A nanobody against an ACB domain-containing protein

The nanobody covered two helical stretches and an adjoining loop of its target, an ACB domain-containing protein. This surface combined an acidic patch, exposed aliphatic side chains and scattered basic residues. Every structure and every effect on binding described here was a computational judgment of a predicted interface, not a measurement.

Target sequence: MSLDNRFQKVADEIRRLKTKPDDEDLLEIYGLYKQATMGDINRDRSLLSIEDLKGRAKWEAWHLMKGIKQDEAKEQYIYKAQKLIEEIGLK

Starting nanobody sequence: QVQLQESGGGLVQAGGSLRLSCVASGRTASSYSMVWFRQAPGKERKFVAAIVGGFIFYAESVKGRFTISRDNAKNTVHLQMNSLKPEDTAVYYCHSFSVADPEGYWGKGTQVTVSS

A model of the two together, with the target as the first chain:
Amino acid sequence: MSLDNRFQKVADEIRRLKTKPDDEDLLEIYGLYKQATMGDINRDRSLLSIEDLKGRAKWEAWHLMKGIKQDEAKEQYIYKAQKLIEEIGLK
Amino acid sequence: QVQLQESGGGLVQAGGSLRLSCVASGRTASSYSMVWFRQAPGKERKFVAAIVGGFIFYAESVKGRFTISRDNAKNTVHLQMNSLKPEDTAVYYCHSFSVADPEGYWGKGTQVTVSS
């Protein structure tokens, strides 16, 4: 199975987890997904309100992945997603 | 349901320190993000500090003076407040949410009073 097919398979499966992962895991998988599909974050941190805590955390999670090549981010996403699936289970 | 209880408030002189605690019961606090807000009399609640998924944010007015931390074993988040000023006087509220959920949970608050 190609890298892209493996990536898409786990991305579909992540939506079917039995329970929601911890916020730390959710933000990591979000950052890897954005890096894998869009590459380096190319938006300056907007002047988000300090109270937009979710948006700020999502920005930081993607920013942490800066410099990781898209195919490498796909591999890391697959690894992290498979760990979550193993730990939580699918519906 | 998650229930939140703040503690550690009180009266302290300017320049002093206090350590607030927020204990979560019900679901574990490690799955949720935790935020401190404060509300002075007659004013709106204002953001103070947060742990969101492992990222830490501070309001500019408290940077360098306040430190937020989490003790997952005790389902507790702390706010260490140093170099307190009279303008820090407020009721401090603990708030818990998940990045995936539309709503969160609030504690009842703890009073902090900083005298000159």
């Amino acid at each position: 199975m190609s890298l892209d097919n493996r990536f898409q398979k786990v991305a579909d499966e992540i939506r079917r987890l039995k329970t929601k992962p911890d916020d730390e895991d959710l933000l990591e998988i979000y950052g890897l997904y954005k890096q894998a599909t869009m590459g380096d974050i190319n938006r300056d941190r907007s002047l988000l309100s300090i109270e937009d805590l979710k948006g700020r955390a999502k920005w930081e999670a993607w920013h942490l992945m800066k410099g990781i090549k898209q195919d490498e981010a796909k591999e890391q996403y697959i690894y992290k997603a498979q760990k979550l699936i193993e730990e939580i289970g699918l519906k | 349901q998650v229930q939140l209880q703040e503690s550690g408030g009180g009266l302290v002189q300017a320049g002093g320190s206090l350590r607030l605690s927020c204990v979560a019961s019900g679901r574990t606090a490690s799955s949720y993000s935790m935020v401190w807000f404060r509300q002075a009399p007659g004013k709106e609640r204002k953001f103070v500090a947060a742990i969101v998924g492992g990222f830490i944010f501070y309001a500019e007015s408290v940077k360098g003076r306040f430190t937020i931390s989490r003790d997952n074993a005790k389902n507790t988040v702390h706010l260490q407040m140093n170099s307190l000023k009279p303008e820090d006087t407020a009721v401090y509220y603990c708030h818990s949410f998940s990045v995936a959920d539309p709503e969160g949970y609030w504690g009842k608050g703890t009073q902090v009073t900083v005298s000159s």

Residues are numbered sequentially along each chain, not by an antibody scheme. At the start, the binder's CDR1 and CDR3 hydrogen-bonded to target Asp23, CDR3 also reached target Lys20 and Lys54, and CDR2 lay against the helix bearing target Leu53, Ala57 and Glu60. All substitutions were in the binder, and each variant was built on and compared with the best design so far, the incumbent.

1. S31N and V52S altered a CDR1 serine hydrogen-bonded to target Asp22 and Asp23, and a CDR2 valine resting on target Ala57. The pair was predicted to destabilize the complex severely. No reliable pose emerged; a polar serine may have suited the alanine's methyl group poorly, although either change could have been responsible.

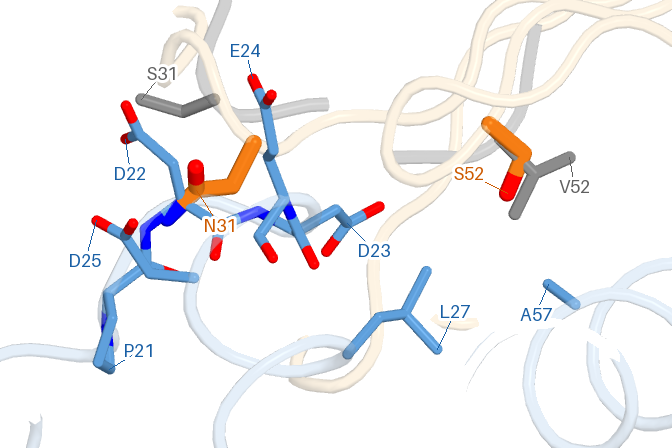
S31N and V52S, overlaid on the incumbent's pose near target Asp22, Asp23 and Ala57, with old side chains gray, new ones orange and target residues blue. Throughout, dashed lines are the polar contacts of just the one model drawn; the text follows the consensus of the predictions, so the two can differ.

2. F57W enlarged a CDR2 ring lying across target Leu53, Arg56, Ala57 and Glu60, while S98T replaced a CDR3 hydrogen-bond partner of target Asp23. Binding was predicted to be greatly impaired. The tryptophan traded target Glu60 for Ile50, the threonine only grazed Asp23, and binder Ser33 lost its backbone bond to that aspartate. The added bulk may have shifted the loops.

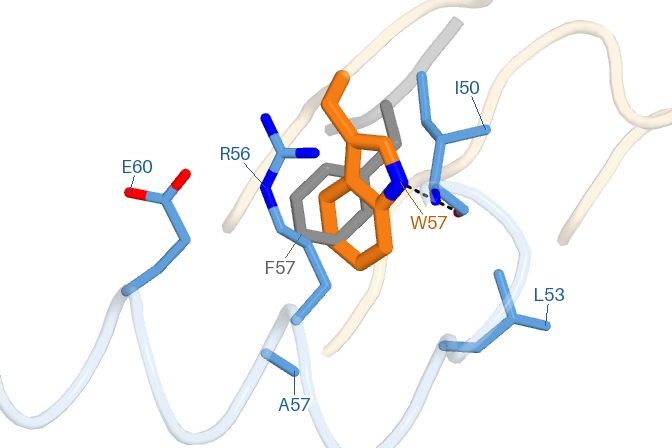
F57W beside target Ile50, Leu53, Arg56, Ala57 and Glu60.

3. G53K added a side chain where CDR2 skimmed target Asp23, Glu24 and Leu27, and F57I removed the ring spanning the target helix. This variant was predicted to bind far more weakly. Its placement was uncertain, perhaps because lysine crowded a close approach or isoleucine covered too little of the helix.

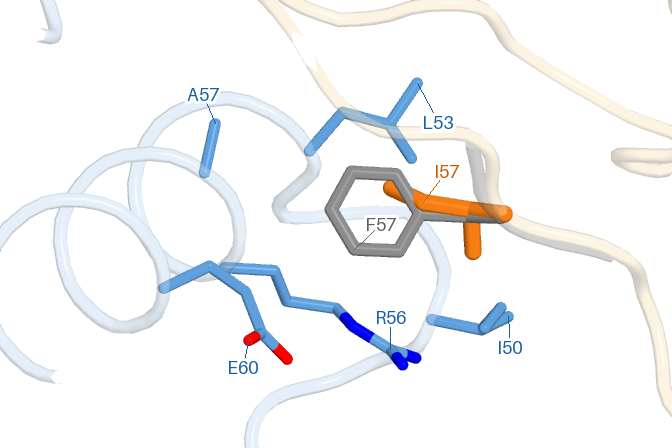
F57I, overlaid on the incumbent's pose by target Leu53, Arg56, Ala57 and Glu60.

4. F97W alone enlarged the CDR3 ring that lay against target Leu53 and Lys54. It was computed to be unfavorable. Tryptophan kept both partners, but binder Val99 exchanged target Leu26 for Lys54, and binder Asp101 lost its backbone bond to that lysine. The larger ring probably displaced the rest of the loop.

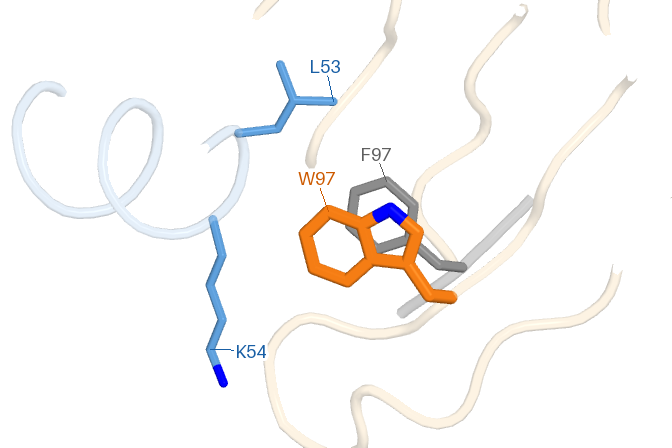
F97W against target Leu53 and Lys54.

5. S33M replaced a CDR1 serine hydrogen-bonded to target Asp23, and F97W again enlarged the ring on target Leu53 and Lys54. A large reduction in affinity was expected. No dependable pose remained. Since F97W alone had retained one, the likely cause was methionine, whose side chain cannot donate a hydrogen bond to the aspartate.

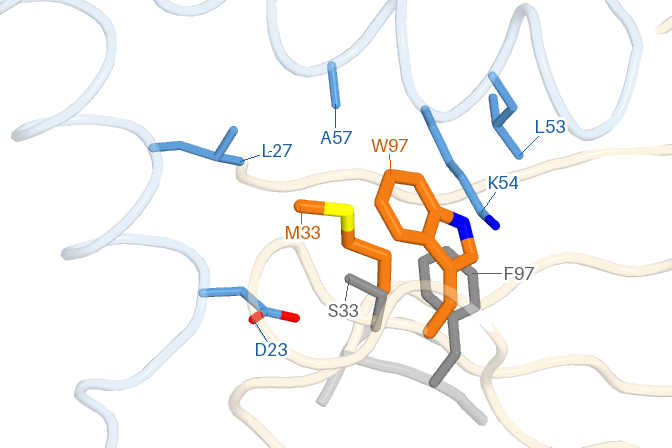
S33M and F97W with target Asp23, Leu27, Leu53, Lys54 and Ala57.

6. A50M in CDR2 and F97Y in CDR3 enlarged residues that both touched target Leu53. Together they were predicted to impair binding sharply. The binder could not be placed with confidence, possibly because there was too little room around the leucine.

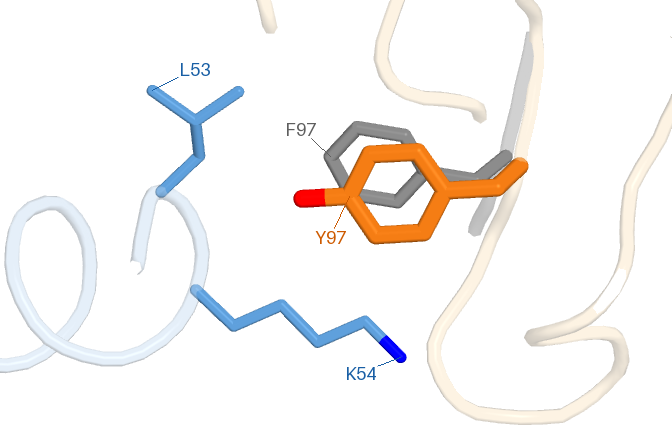
F97Y, overlaid on the incumbent's pose beside target Leu53 and Lys54.

7. S33N changed the serine bonded to target Asp23, and F55Y added a hydroxyl to the CDR2 ring covering target Leu27, Ala57, Glu60 and Ala61. The combination was computed to be highly unfavorable. It gave no trustworthy pose. Asparagine may have missed the serine's bonding geometry, or the hydroxyl may have suited the largely nonpolar patch poorly.

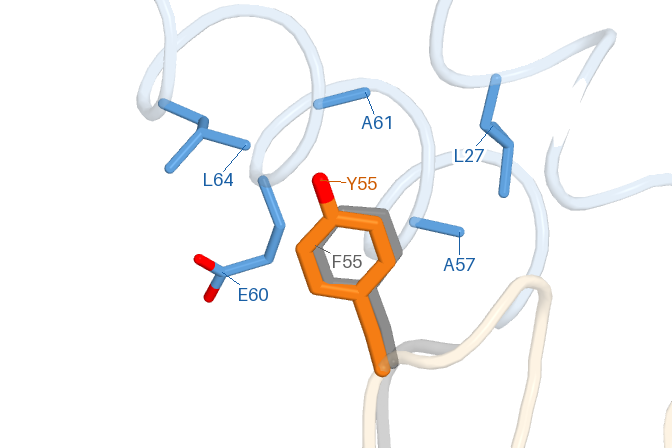
F55Y among target Leu27, Ala57, Glu60, Ala61 and Leu64.

8. G54R replaced a CDR2 glycine with no steady contact, and F97I exchanged the ring on target Leu53 and Lys54 for a branched chain. The variant was predicted to bind more tightly and became the incumbent. Ile97 kept only Lys54, while Arg54 brushed target Glu24 and Leu64. Binder Ser98 swapped its bond to target Asp23 for a backbone bond to Lys54. A smaller residue may have let CDR3 settle, or the positive charge may have complemented the acidic patch; the two effects were not separated.

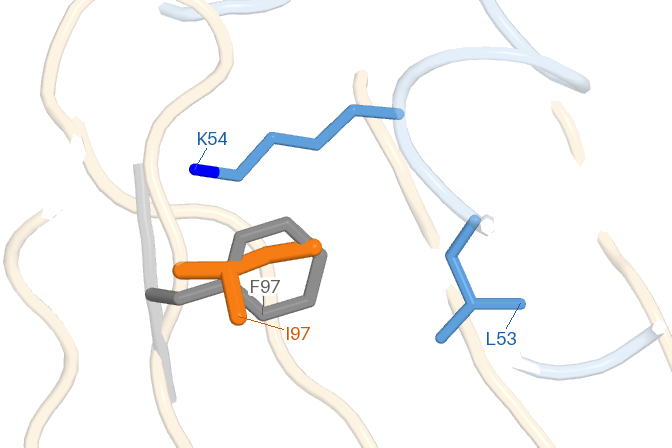
F97I beside target Leu53 and Lys54.

9. G53Y placed a ring where glycine skimmed target Asp23, Glu24 and Leu27, and S98G trimmed the serine whose backbone bonded to target Lys54. Marked destabilization of the complex was predicted. Tyrosine gained packing against Glu24 and Leu27, but Gly98 lost the bond and binder Phe57 left target Leu53. The ring may have wedged CDR2 away, or glycine may have loosened CDR3.

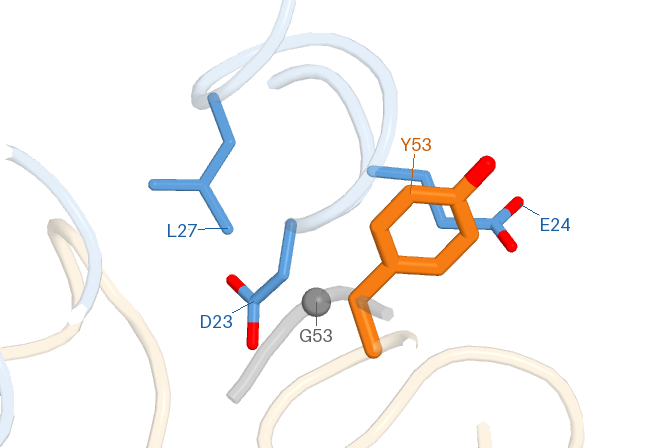
G53Y next to target Asp23, Glu24 and Leu27.

10. Y58F removed a hydroxyl from a CDR2 residue grazing target Ile50, and S98N changed the serine bonded to target Lys54. The pair was expected to reduce affinity. Asn98 kept that backbone bond and added a bond to target Asp23, although binder Asp101 no longer packed against target Lys20. These contacts did not readily explain the result.

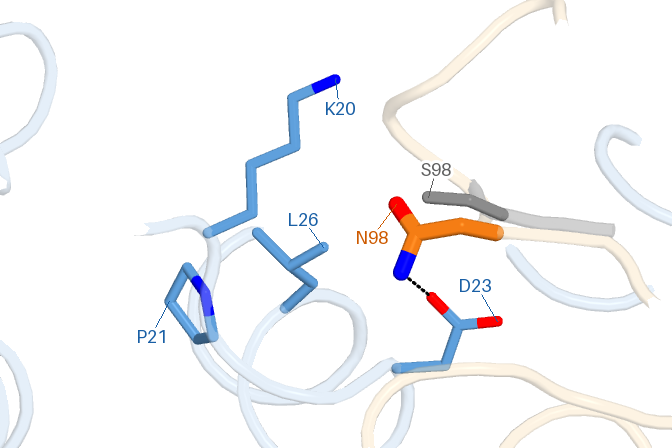
S98N near target Lys20, Pro21, Asp23 and Leu26.

11. Two CDR3 substitutions, V99Q and P102E, replaced a valine touching target Asp23 and Leu27 and a proline at the edge of target Lys54. Weaker binding was predicted. Gln99 kept the valine's contacts and reached Lys54, but Glu102 formed no salt bridge. A polar amide beside leucine, or the loss of proline's rigidity, may have been costly.

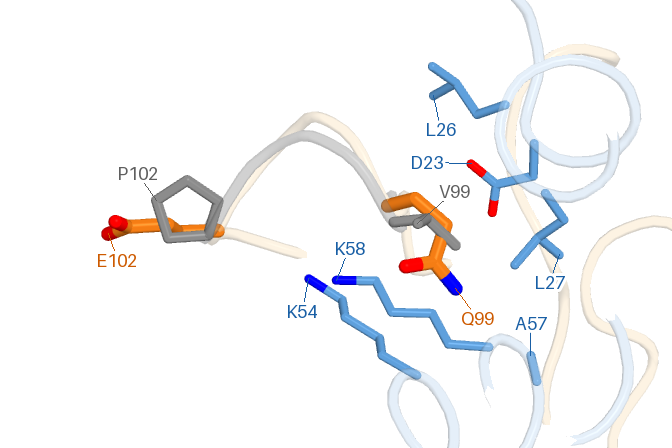
V99Q and P102E with target Asp23, Leu26, Leu27 and Lys54.

12. V35L lengthened a CDR1 residue touching target Leu53, and S98W put a large ring on the backbone bonded to target Lys54. The changes were predicted to destabilize the complex greatly. No convincing pose was found, suggesting that at least one position could not accommodate the extra volume.

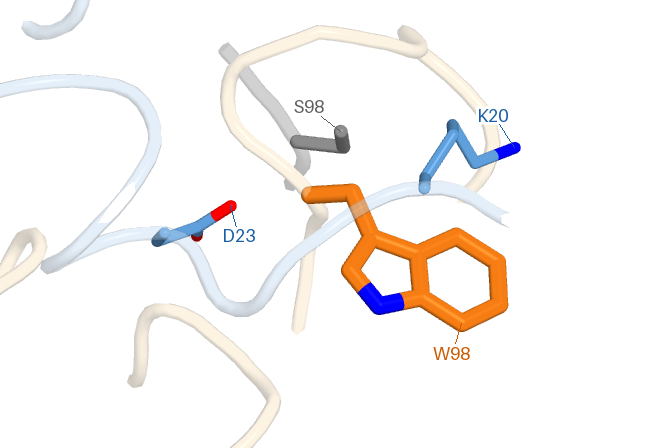
S98W near target Lys20 and Asp23.

13. F55L shrank the residue covering target Leu27, Ala57, Glu60 and Ala61, and D101G removed the CDR3 side chain lying against target Lys20. Affinity was expected to fall steeply. Leu55 reached only Ala57 and Glu60, and binder positions 100 and 101 both lost their packing on Lys20. A new salt bridge from binder Arg54 to target Glu24 apparently could not offset the reduced coverage.

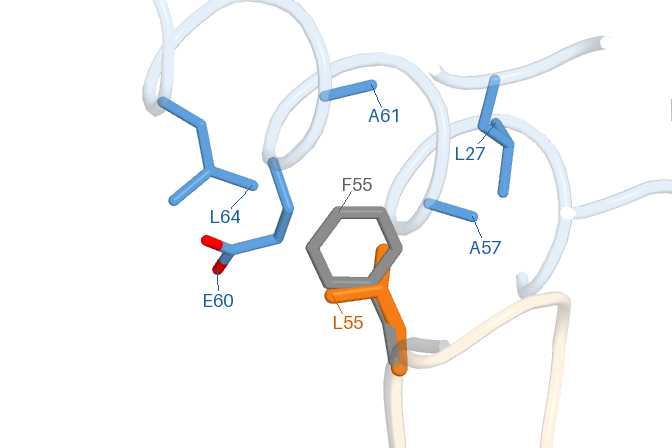
F55L facing target Leu27, Ala57, Glu60, Ala61 and Leu64.

14. S33H replaced the serine bonded to target Asp23, and F57D put a carboxylate in place of the ring on target Leu53, Arg56, Ala57 and Glu60. This was computed to be strongly unfavorable. The pose was unresolved. Histidine may have been too bulky, while aspartate gave up nonpolar surface and could have repelled Glu60.

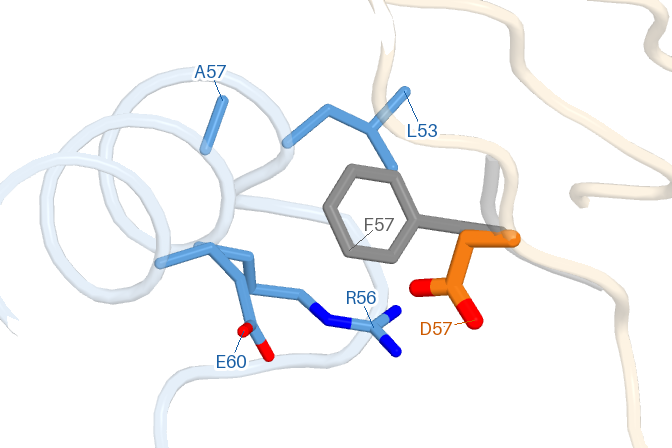
F57D, overlaid on the incumbent's pose by target Leu53, Arg56, Ala57 and Glu60.

15. S31A removed a hydroxyl beside target Asp22, and F57Y added one to the ring spanning the target helix. The variant was predicted to impair binding. Ala31 still touched Asp22, and Tyr57 gained hydrogen bonds to target Glu60 and the Ala57 backbone. The contacts offered no clear explanation, though such bonds may not repay the cost of removing water from polar groups.

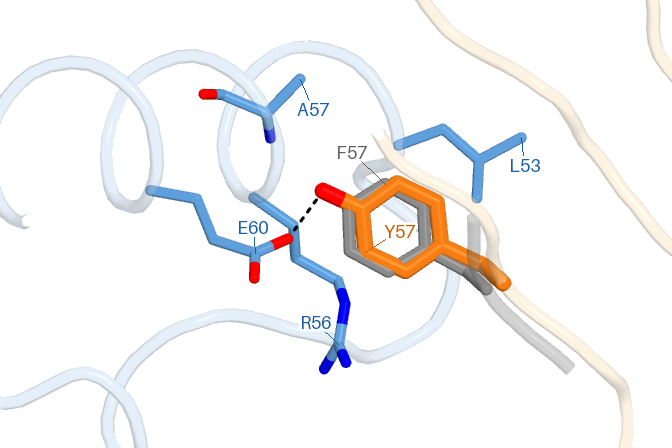
F57Y against target Leu53, Arg56, Ala57 and Glu60.

16. D101N neutralized the aspartate that lay against target Lys20 and bonded through its backbone to target Lys54. Predicted binding was essentially unchanged, and the incumbent stayed. Asn101 hydrogen-bonded to Lys20 and kept the backbone bond, suggesting that a polar group served here without a negative charge.

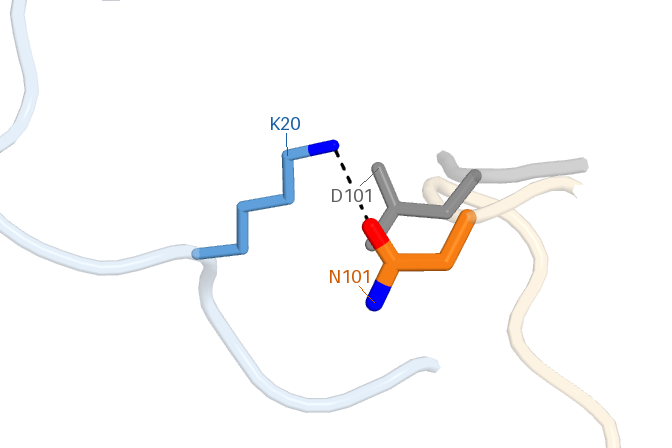
D101N beside target Lys20.

17. M34R changed a CDR1 residue with no steady target contact. It was predicted to stabilize the complex and was carried forward. Arg34 likewise made no steady contact, but binder Val99 regained target Leu26, so the effect was presumably indirect. This position usually faces a nanobody's core, where a charge could compromise folding.

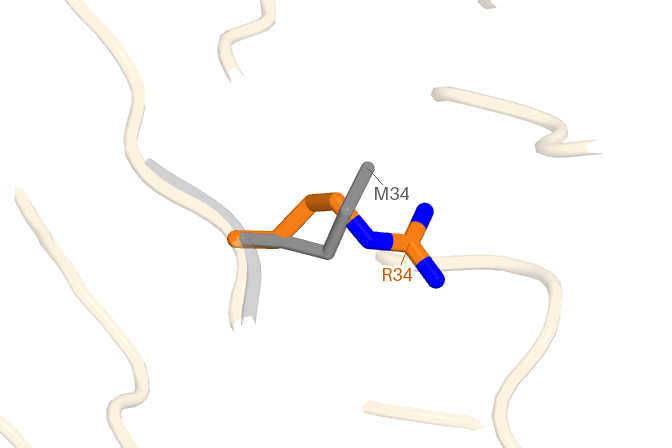
M34R, with no target residue close enough to be drawn.

18. S31R and Y32R altered neighboring CDR1 residues, the first touching target Asp22 and bonded backbone to backbone with Asp23, the second skimming target Lys20 and Asp23. The pair was expected to enhance affinity and was retained. Arg31 preserved the serine's contacts, Arg32 only grazed Asp23, and binder Ser33 regained its backbone bond to that residue. General attraction to the acidic patch may have helped, although neither arginine formed a salt bridge and binder Lys74 lost its bridges to target Asp22 and Glu24.

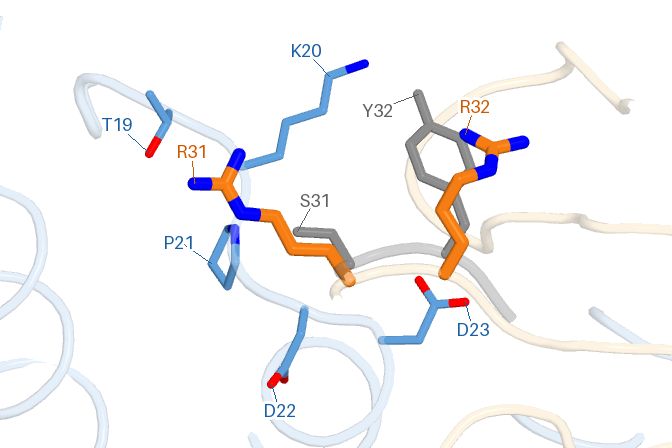
S31R and Y32R near target Lys20, Asp22 and Asp23.

The best design carried S31R, Y32R, M34R, G54R and F97I. It had a confidently modelled interface and was predicted to bind far more tightly than the starting nanobody.

Final nanobody sequence: QVQLQESGGGLVQAGGSLRLSCVASGRTASRRSRVWFRQAPGKERKFVAAIVGRFIFYAESVKGRFTISRDNAKNTVHLQMNSLKPEDTAVYYCHSISVADPEGYWGKGTQVTVSS

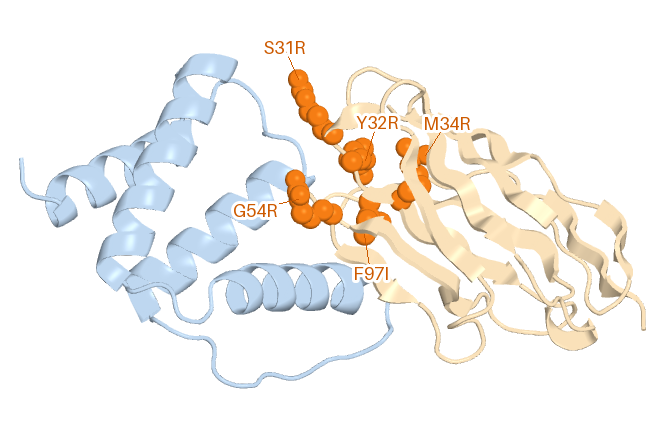
The final complex, with the target pale blue, the binder pale orange and side chains that differ from the start as orange spheres.

For this target, the predictions favored small hydroxyl side chains at binder positions 33 and 98 to engage target Asp23, supported by backbone bonds from positions 31 and 99. They favored phenylalanines at 55 and 57 across the target helix, and compact nonpolar residues at 35, 50, 52 and 99, with framework Phe47 helping to cover target Leu53. Isoleucine suited position 97 beside target Lys54, and either aspartate or asparagine suited position 101 beside target Lys20. Added arginines accompanied every predicted gain, though none formed a salt bridge in the final model.

The predictions argued against tryptophan at 97, extra bulk around target Asp23 and Leu53, a large side chain in place of binder Gly53, and replacement of either CDR2 phenylalanine. Most of these warnings came from paired substitutions, so the blame on any one position remained tentative.